The target is a biotin-requiring enzyme from Bacillota, or possibly one domain of it.

Target sequence: MKTYEINVNGKVYQVGVKEIDEATYKNHTQQAETVSAPAATAAPVTGGSGATVSAPMPGVLLKIAVNVGDQVKAGQLLCLLEAMKMENEIVAPEDGVVSAIHVKQGEQVEAGAVLITL

Starting binder: GPPPANVLMPRIVFRNRYGDPGGHVLSIPLTFRSKDPNEPLSMRDILETMREVFKEVLKILKEEYKKEPKKYIKHFIEMVEDSIEAIEEFLNN

Computed backbone of the complex, before any changes:
């Protein structure tokens, strides 16, 4: 995997280019993302966090990778939005438990639409 | 009610198989945060930032293509150019 750092208006971004072998490609297309949900039982998130995850732009939901009740970690894939000729992997901004999913696979959404509530 | 959404962490992904049996993935993780936790993120600001990031990504890809003219690099250049065009068309309306 090659990584690059770019500087845009004083802010540094990471860019990754990864080669995928045939076996990994087949597994990736089946979305074999296994959620290593740690048992965060010490802090139940029943209505507590309230963090919402919204669409950054209008597009189509290609995939929803989680279910209500799933425990997620910051950075974990929640859903995949196709927009502006690119795939947008929408990830959890913080640890939490999925309390609601407001969208379905294949659904067209508008910018700012709430997709998932933690 | 739920707190307003003030953080967004999209990971931009381009996938292509040209030139290779398994293919390649170009990924760009981004983080957007509003200055005020109660102020919603602006879609225009998000798209303008993505456009500028993608322009710098194009510079990297074009330099890599000059060093090693692989088909998958050329296709990433085309994909990123198409995405910039889509963003600019949206922003100009």
């Amino acid at each position: 995997m090659k990584t690059y750092e770019i500087n845009v208006n004083g802010k540094v971004y990471q860019v990754g280019v990864k080669e995928i072998d045939e076996a990994t490609y087949k597994n990736h297309t089946q979305q074999a993302e296994t959620v290593s949900a740690p048992a965060a039982t010490a802090a139940p998130v029943t209505g507590g966090s309230g963090a919402t995850v919204s669409a950054p732009m209008p597009g189509v939901l290609l995939k929803i990778a989680v279910n209500v009740g799933d425990q997620v970690k910051a950075g974990q894939l929640l859903c995949l939005l196709e927009a502006m000729k690119m795939e947008n992997e929408i990830v959890a901004p913080e640890d939490g438990v999925v309390s609601a999913i407001h969208v379905k696979q294949g659904e067209q959404v508008e910018a700012g639409a709430v997709l998932i509530t933690l | 009610g739920p707190p307003p959404a003030n953080v967004l962490m999209p990971r931009i992904v381009f996938r292509n198989r040209y030139g290779d049996p398994g293919g390649h993935v170009l990924s760009i993780p981004l983080t957007f945060r509003s200055k005020d936790p109660n102020e919603p993120l602006s879609m225009r600001d998000i798209l303008e930032t993505m456009r500028e990031v993608f322009k710098e990504v194009l510079k990297i890809l074009k330099e890599e293509y000059k060093k090693e003219p692989k088909k998958y690099i050329k296709h990433f250049i085309e994909m990123v150019e198409d995405s910039i065009e889509a963003i600019e068309e949206f922003l100009n309306n």

Every structure and binding effect described here is computed, not measured.

Q: Are the binder edits A5S, N6Y, M43E and F90R together predicted to favour binding or disfavour it?

A: They favour it, so this variant becomes the parent, the best design so far, on which later trials build. In a binder loop, S5 gains a backbone hydrogen bond to target T52, which Y6 grazes, and nearby V7 now meets target P93. In helix 1, E43 keeps methionine's contact with target A111 but loses target M57. In helix 2, R90 lies against target P58 and M84, as phenylalanine did. No single edit can take the credit.

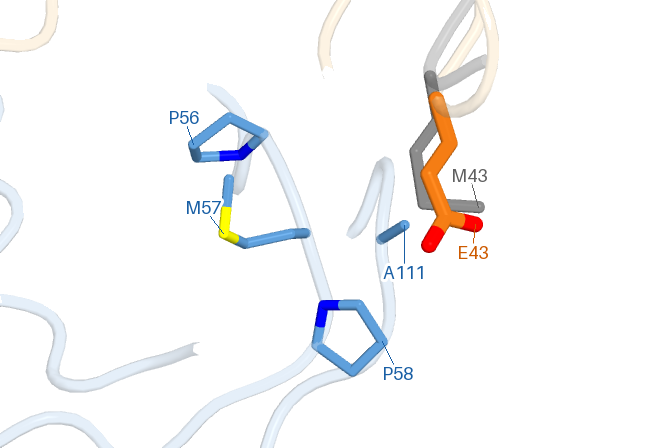
M43E beside target P56, M57, P58 and A111, with the old side chain gray, the new one orange and target residues blue. The close-ups each come from a single predicted structure, whose polar contacts are dashed; the text follows the consensus of the predictions, so the two can differ.

Q: How does D20L change predicted binding?

A: It erodes binding, and the parent stays. Neither aspartate nor leucine at this loop position makes lasting contact with the target. Elsewhere, binder P21 gains contact with target E22 while binder M50 loses target M86, but the contacts offer no clear explanation.

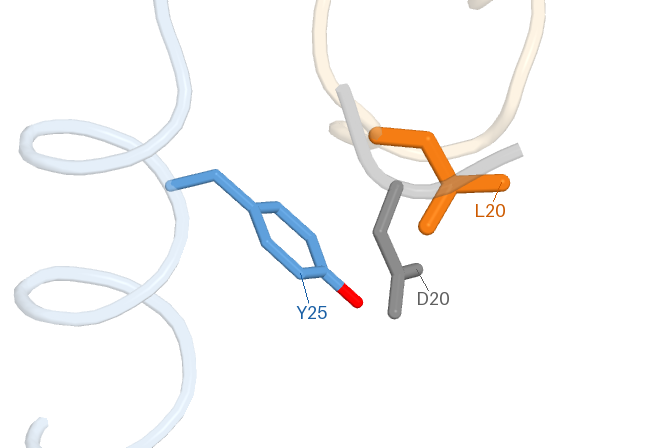
D20L, shown with target Y25.

Q: Is the variant with R15E, D20K and L47F expected to hold the target more tightly?

A: Seemingly not; its predicted grip loosens greatly, and it is dropped. It cannot be placed reliably on the target. In the parent, R15 in strand 1 forms salt bridges with target E87 and E89, and L47 in helix 1 meets target M57. A glutamate facing those acids plausibly repels them, though the other edits may contribute.

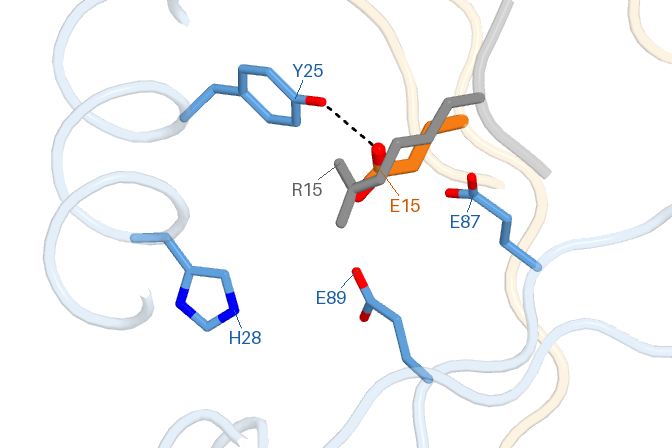
R15E with target Y25, H28, E87 and E89.

Q: True or false: relative to the parent, P3R, S27V and L47Y are predicted to favour binding.

A: False; they strongly disfavour it and are discarded. Loop position 3 still has no stable contact, and V27 in strand 2 keeps the backbone hydrogen bond to target G16. Y47 reaches target M84 as well as M57, and binder V53 gains target V8. Tyrosine may be too bulky or polar here, but the added contacts do not explain the loss.

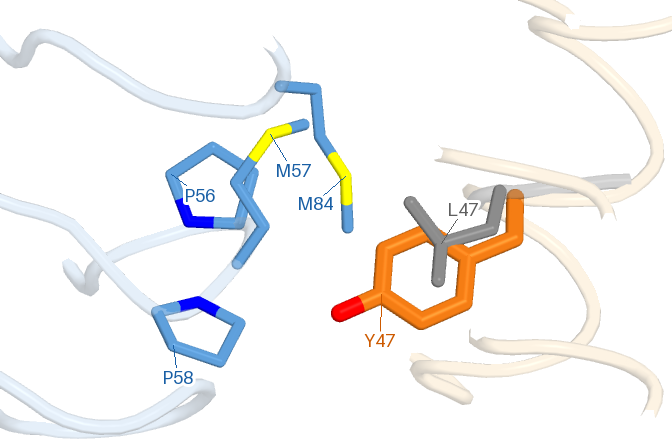
L47Y with target P56, M57, P58 and M84.

Q: Does E64Q improve predicted binding?

A: No, it makes it worse, so E64 stays. This helix 1 glutamate forms a salt bridge with target K2 and rests against target Y4, whereas glutamine only skims both. Binder E56 also loses target V8. Since glutamine is similar in size but neutral, the missing charge is the likely cause.

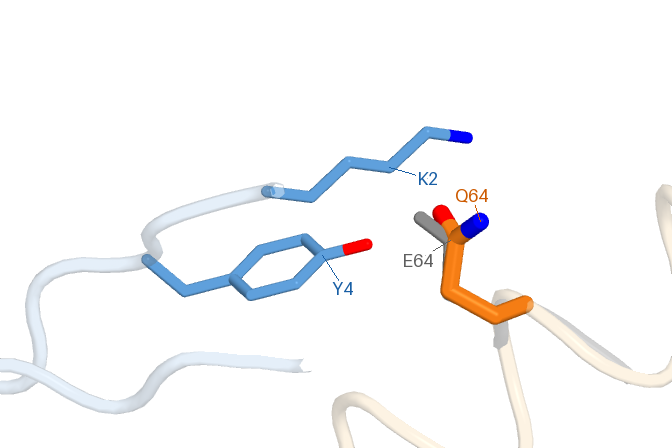
E64Q with target K2 and Y4.

Q: Could you check whether the version with V13S, G22P and E43S is a better predicted binder than the parent?

A: It is a far poorer one, with no dependable bound structure, and is set aside. The parent's V13 in strand 1 pairs its backbone with target E87 and leans on target E89. Loop residue G22 brushes target I20, D21 and E22, and binder E43 meets target A111. Serine favours strands less than valine does, and proline restricts the backbone, so either could upset the pairing.

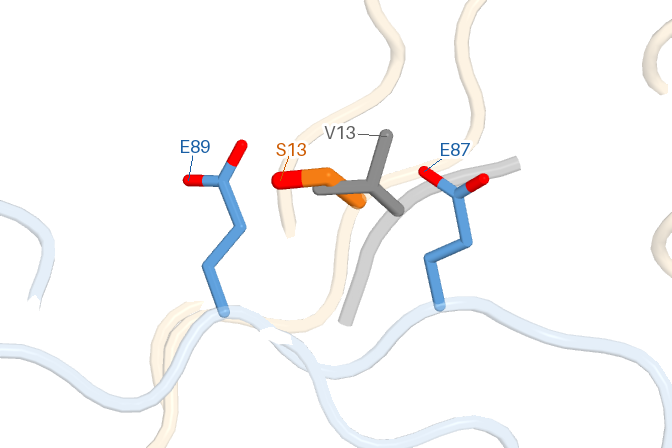
V13S with target E87 and E89.

Q: Do S5L, M9F, S27Q and I46Q favour or disfavour computed binding?

A: They disfavour it heavily, and none is kept. Their new contacts are uncertain. In the parent, S5 and S27 make backbone hydrogen bonds to the target, M9 in strand 1 nestles against target V91 and P93, and I46 in helix 1 covers target P56. A rigid ring and a polar amide may suit these two nonpolar sites poorly.

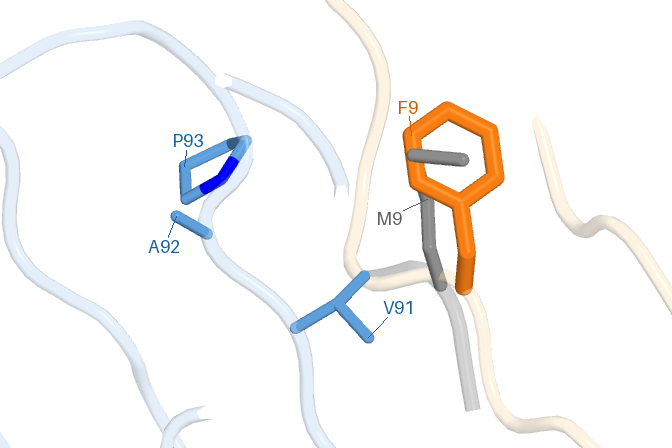
M9F with target V91, A92 and P93.

Q: What do R15M, G23R, E56Q and I87L do to predicted binding?

A: They erode it, leaving the parent in place. M15 touches target Y25 and H28 but gives up the salt bridges to target E87 and E89. R23 in strand 2 keeps its backbone bond to target I20 and adds a salt bridge to target E22. In the helices, Q56 loses target V8 and L87 loses target M86. The new charge pair apparently cannot offset these losses.

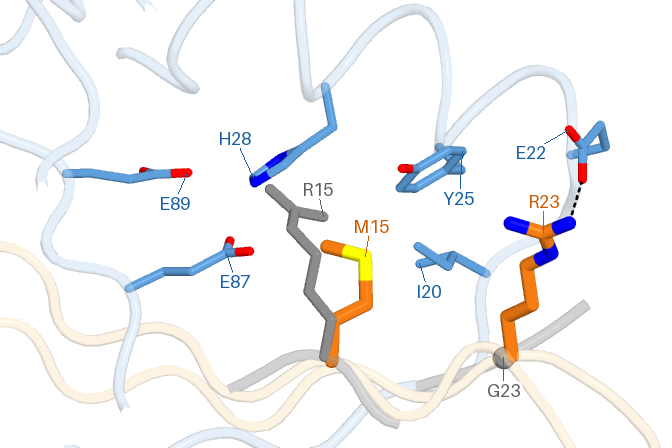
R15M and G23R with target I20, E22, Y25, H28, E87 and E89.

Q: Does the variant with M9L, G22N and R90A hold on more tightly in the model?

A: Seemingly not; its predicted grip is much looser, and it is rejected. Where it sits is unclear. The edits disturb binder M9 against target V91 and P93, the loop glycine, and binder R90 against target P58 and M84. Branched leucine may fit worse than methionine, and alanine probably lacks arginine's reach.

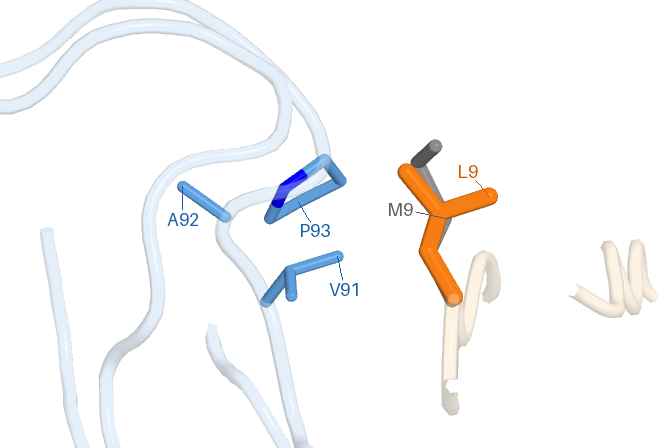
M9L with target V91, A92 and P93.

Q: True or false: R11N, T49Y and Y72M would favour predicted binding.

A: False; they disfavour it sharply, yield no trustworthy complex and are dropped. The parent's helical T49 and Y72 only graze target Y13 and V17 respectively, while R11 in strand 1 holds target E89 by both backbone pairing and a salt bridge. Asparagine cannot supply that charge, which makes R11N a reasonable, unproven suspect.

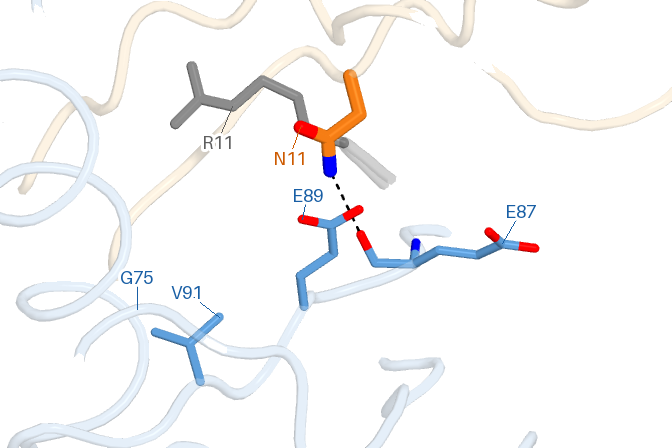
R11N with target G75, E87, E89 and V91.

Q: Do M9F, S27H and E56V improve modelled binding?

A: No, they make it much worse, and the parent stands. F9 only skims target I90 and V91, losing methionine's fit against target V91 and P93. H27 retains the backbone bond to target G16, and V56 keeps target I6 but loses target V8, which binder V53 picks up. A poor fit at position 9 is plausible, though not isolated.

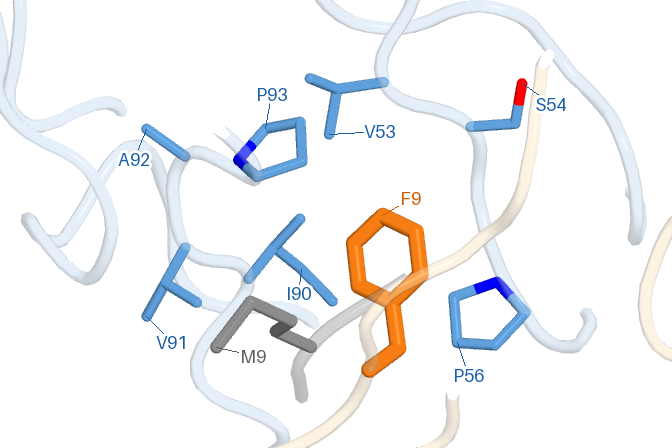
M9F among target residues including P56, I90, V91 and P93.

Q: Would you check whether V25Q, L26V, E52D and V53P give a better predicted binder than the parent?

A: They give a much poorer one, whose placement is unresolved, and are abandoned. In the parent's strand 2, V25 pairs with target K18 and lies against target I20; in helix 1, V53 meets target Y13. Binder L26 and E52 make only light contact. Proline lacks the backbone NH that a helix needs, so V53P may distort the binder itself.

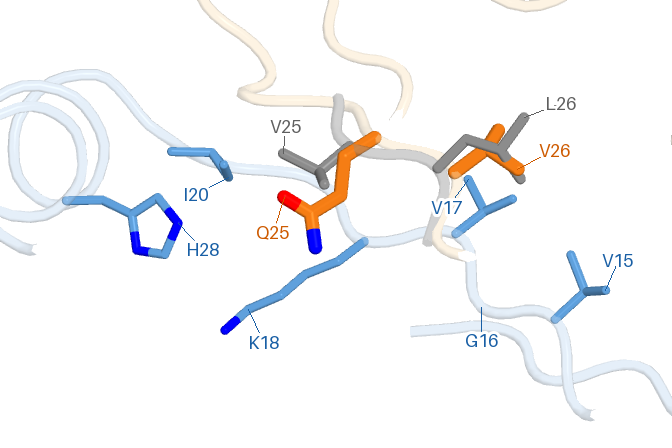
V25Q and L26V, laid onto the parent's pose, with target V15, G16, V17, K18, I20 and H28.

Q: Is F54L predicted to favour binding or disfavour it?

A: It favours it, giving a new parent. Leucine in helix 1 touches target M86 more lightly than phenylalanine did, and binder M50 loses that methionine. However, binder S83 gains a hydrogen bond to the backbone of target K85. The smaller side chain may let helix 2 settle better against this target loop.

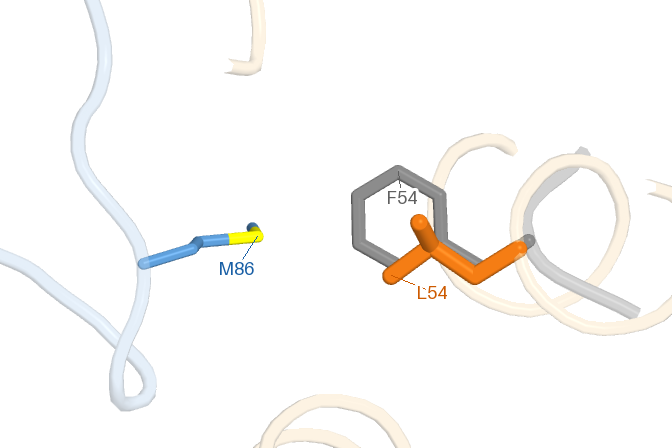
F54L with target M86.

Q: How do L30A and I46V change computed binding?

A: They erode it and are not kept. A30 in strand 2 still meets target Y13, but V46 merely brushes target P56 and M57, where isoleucine sat firmly on the proline. Binder M9 also loses target P93, and binder E64 loses a hydrogen bond to target Y4. The shorter side chains probably fill the interface less well.

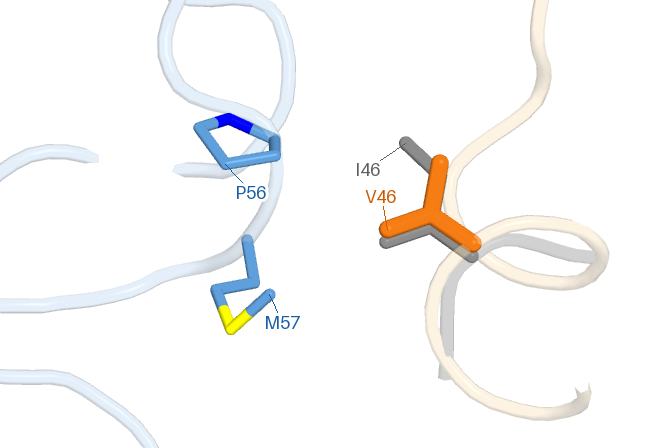
I46V with target P56 and M57.

Q: Is the variant with L8Y, I28L and I46W expected to grip more tightly?

A: Seemingly not; its predicted hold weakens greatly, so the parent remains. The binder shifts on the target: Y8 in strand 1 retains little contact with target P56, L28 in strand 2 trades target V15 for I6, and W46 trades target P56 for M57. The larger aromatic residues may crowd the proline and force the move.

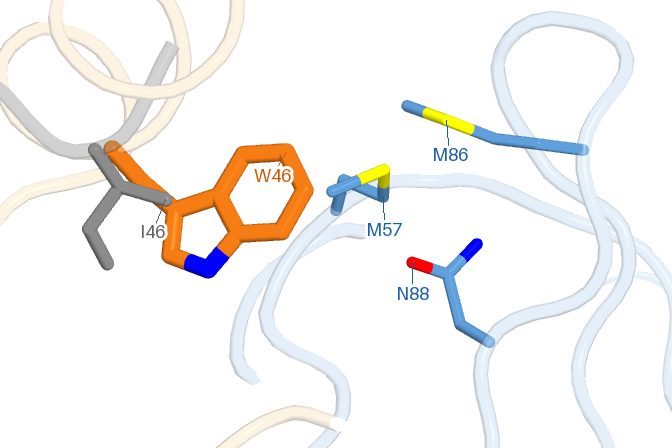
I46W with target M57, M86 and N88, the old binder laid onto the new pose.

Q: True or false: relative to the parent, I46L would favour modelled binding.

A: False; it would disfavour it, and I46 stays. Both residues rest on target P56, so the contacts do not explain the difference. The two are the same size but branch differently, suggesting that exact shape matters here.

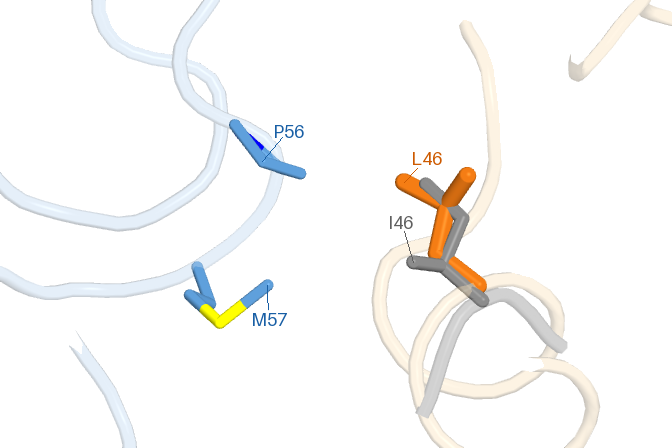
I46L with target P56 and M57.

Q: Do P3M, D20L and S27V improve predicted binding?

A: Yes, and all three pass into the parent. Loop positions 3 and 20 still lack lasting contacts, V27 keeps the backbone bond to target G16, and binder R15 loses target H28, none of which explains the gain. Valine's preference for strands may help. Yet D20L lost alone and S27V appeared in a losing combination, so their effects may depend on the surrounding sequence.

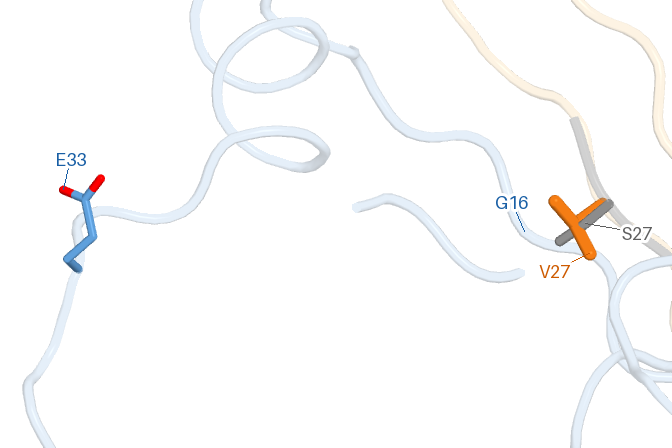
S27V with target G16 and E33.

Q: Could you check whether the version with P10Q and T31I is a better predicted binder than the parent?

A: Yes, it is, and both edits are kept. In strand 1, proline only grazed target E89 and I90, whereas Q10 hydrogen-bonds to target N88. In strand 2, I31 restores a backbone hydrogen bond to target K11 that the starting binder had but the parent lacks. Binder R11 gains a bond to the backbone of target G75, and binder M50 and L54 close onto target M86. Removing proline may regularise the strand, but either edit could be responsible.

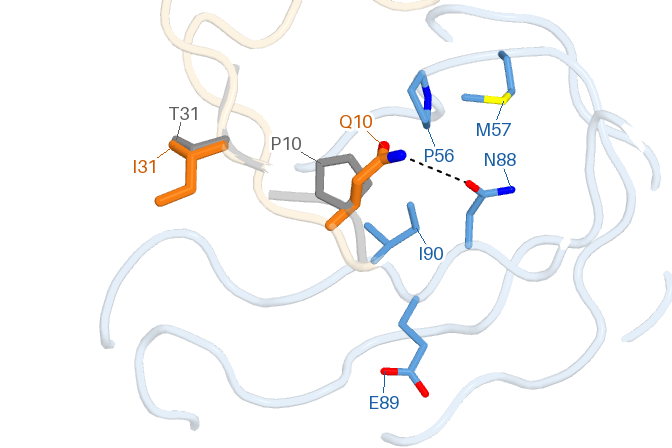
P10Q and T31I with target P56, M57, N88, E89 and I90.

This design is the best overall and is predicted to bind far better than the start. It carries P3M, A5S, N6Y, P10Q, D20L, S27V, T31I, M43E, F54L and F90R.

Final binder: GPMPSYVLMQRIVFRNRYGLPGGHVLVIPLIFRSKDPNEPLSERDILETMREVLKEVLKILKEEYKKEPKKYIKHFIEMVEDSIEAIEERLNN

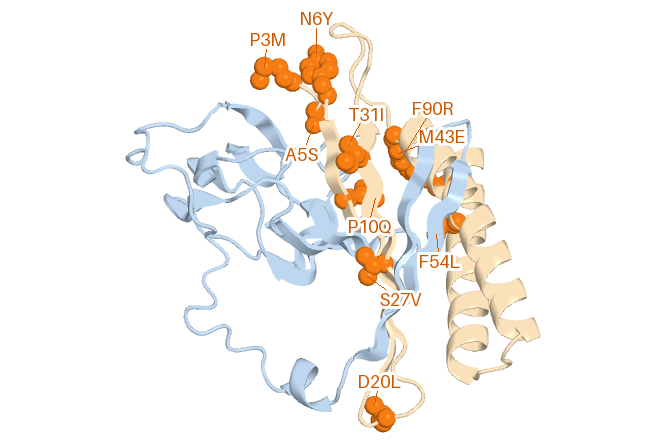
The whole final complex, with the target pale blue, the binder pale orange and side chains that differ from the start as orange spheres.

The predictions favour a binder that pairs two strands with the target's own. Binder M9, R11 and V13 bond to the backbone of target V91, E89 and E87, while binder G23, V25 and V27 bond to that of target I20, K18 and G16. They also favour complementary charges: arginines at binder positions 11 and 15 for the acidic patch of target E87 and E89, and glutamate at 64 for target K2, though only the last was tested alone.

At nonpolar sites, the predictions favour fit over bulk. The clearest cases are isoleucine at binder position 46 against target P56 and leucine at 54 beside target M86. Combined edits more tentatively support methionine at 9 against target V91 and P93, and leucines at 8 and 47 around target P56 and M57. The changes to avoid, on these predictions, are removing or reversing the paired charges, putting aromatic rings at those snug sites, and introducing proline into helix 1 or just before strand 2.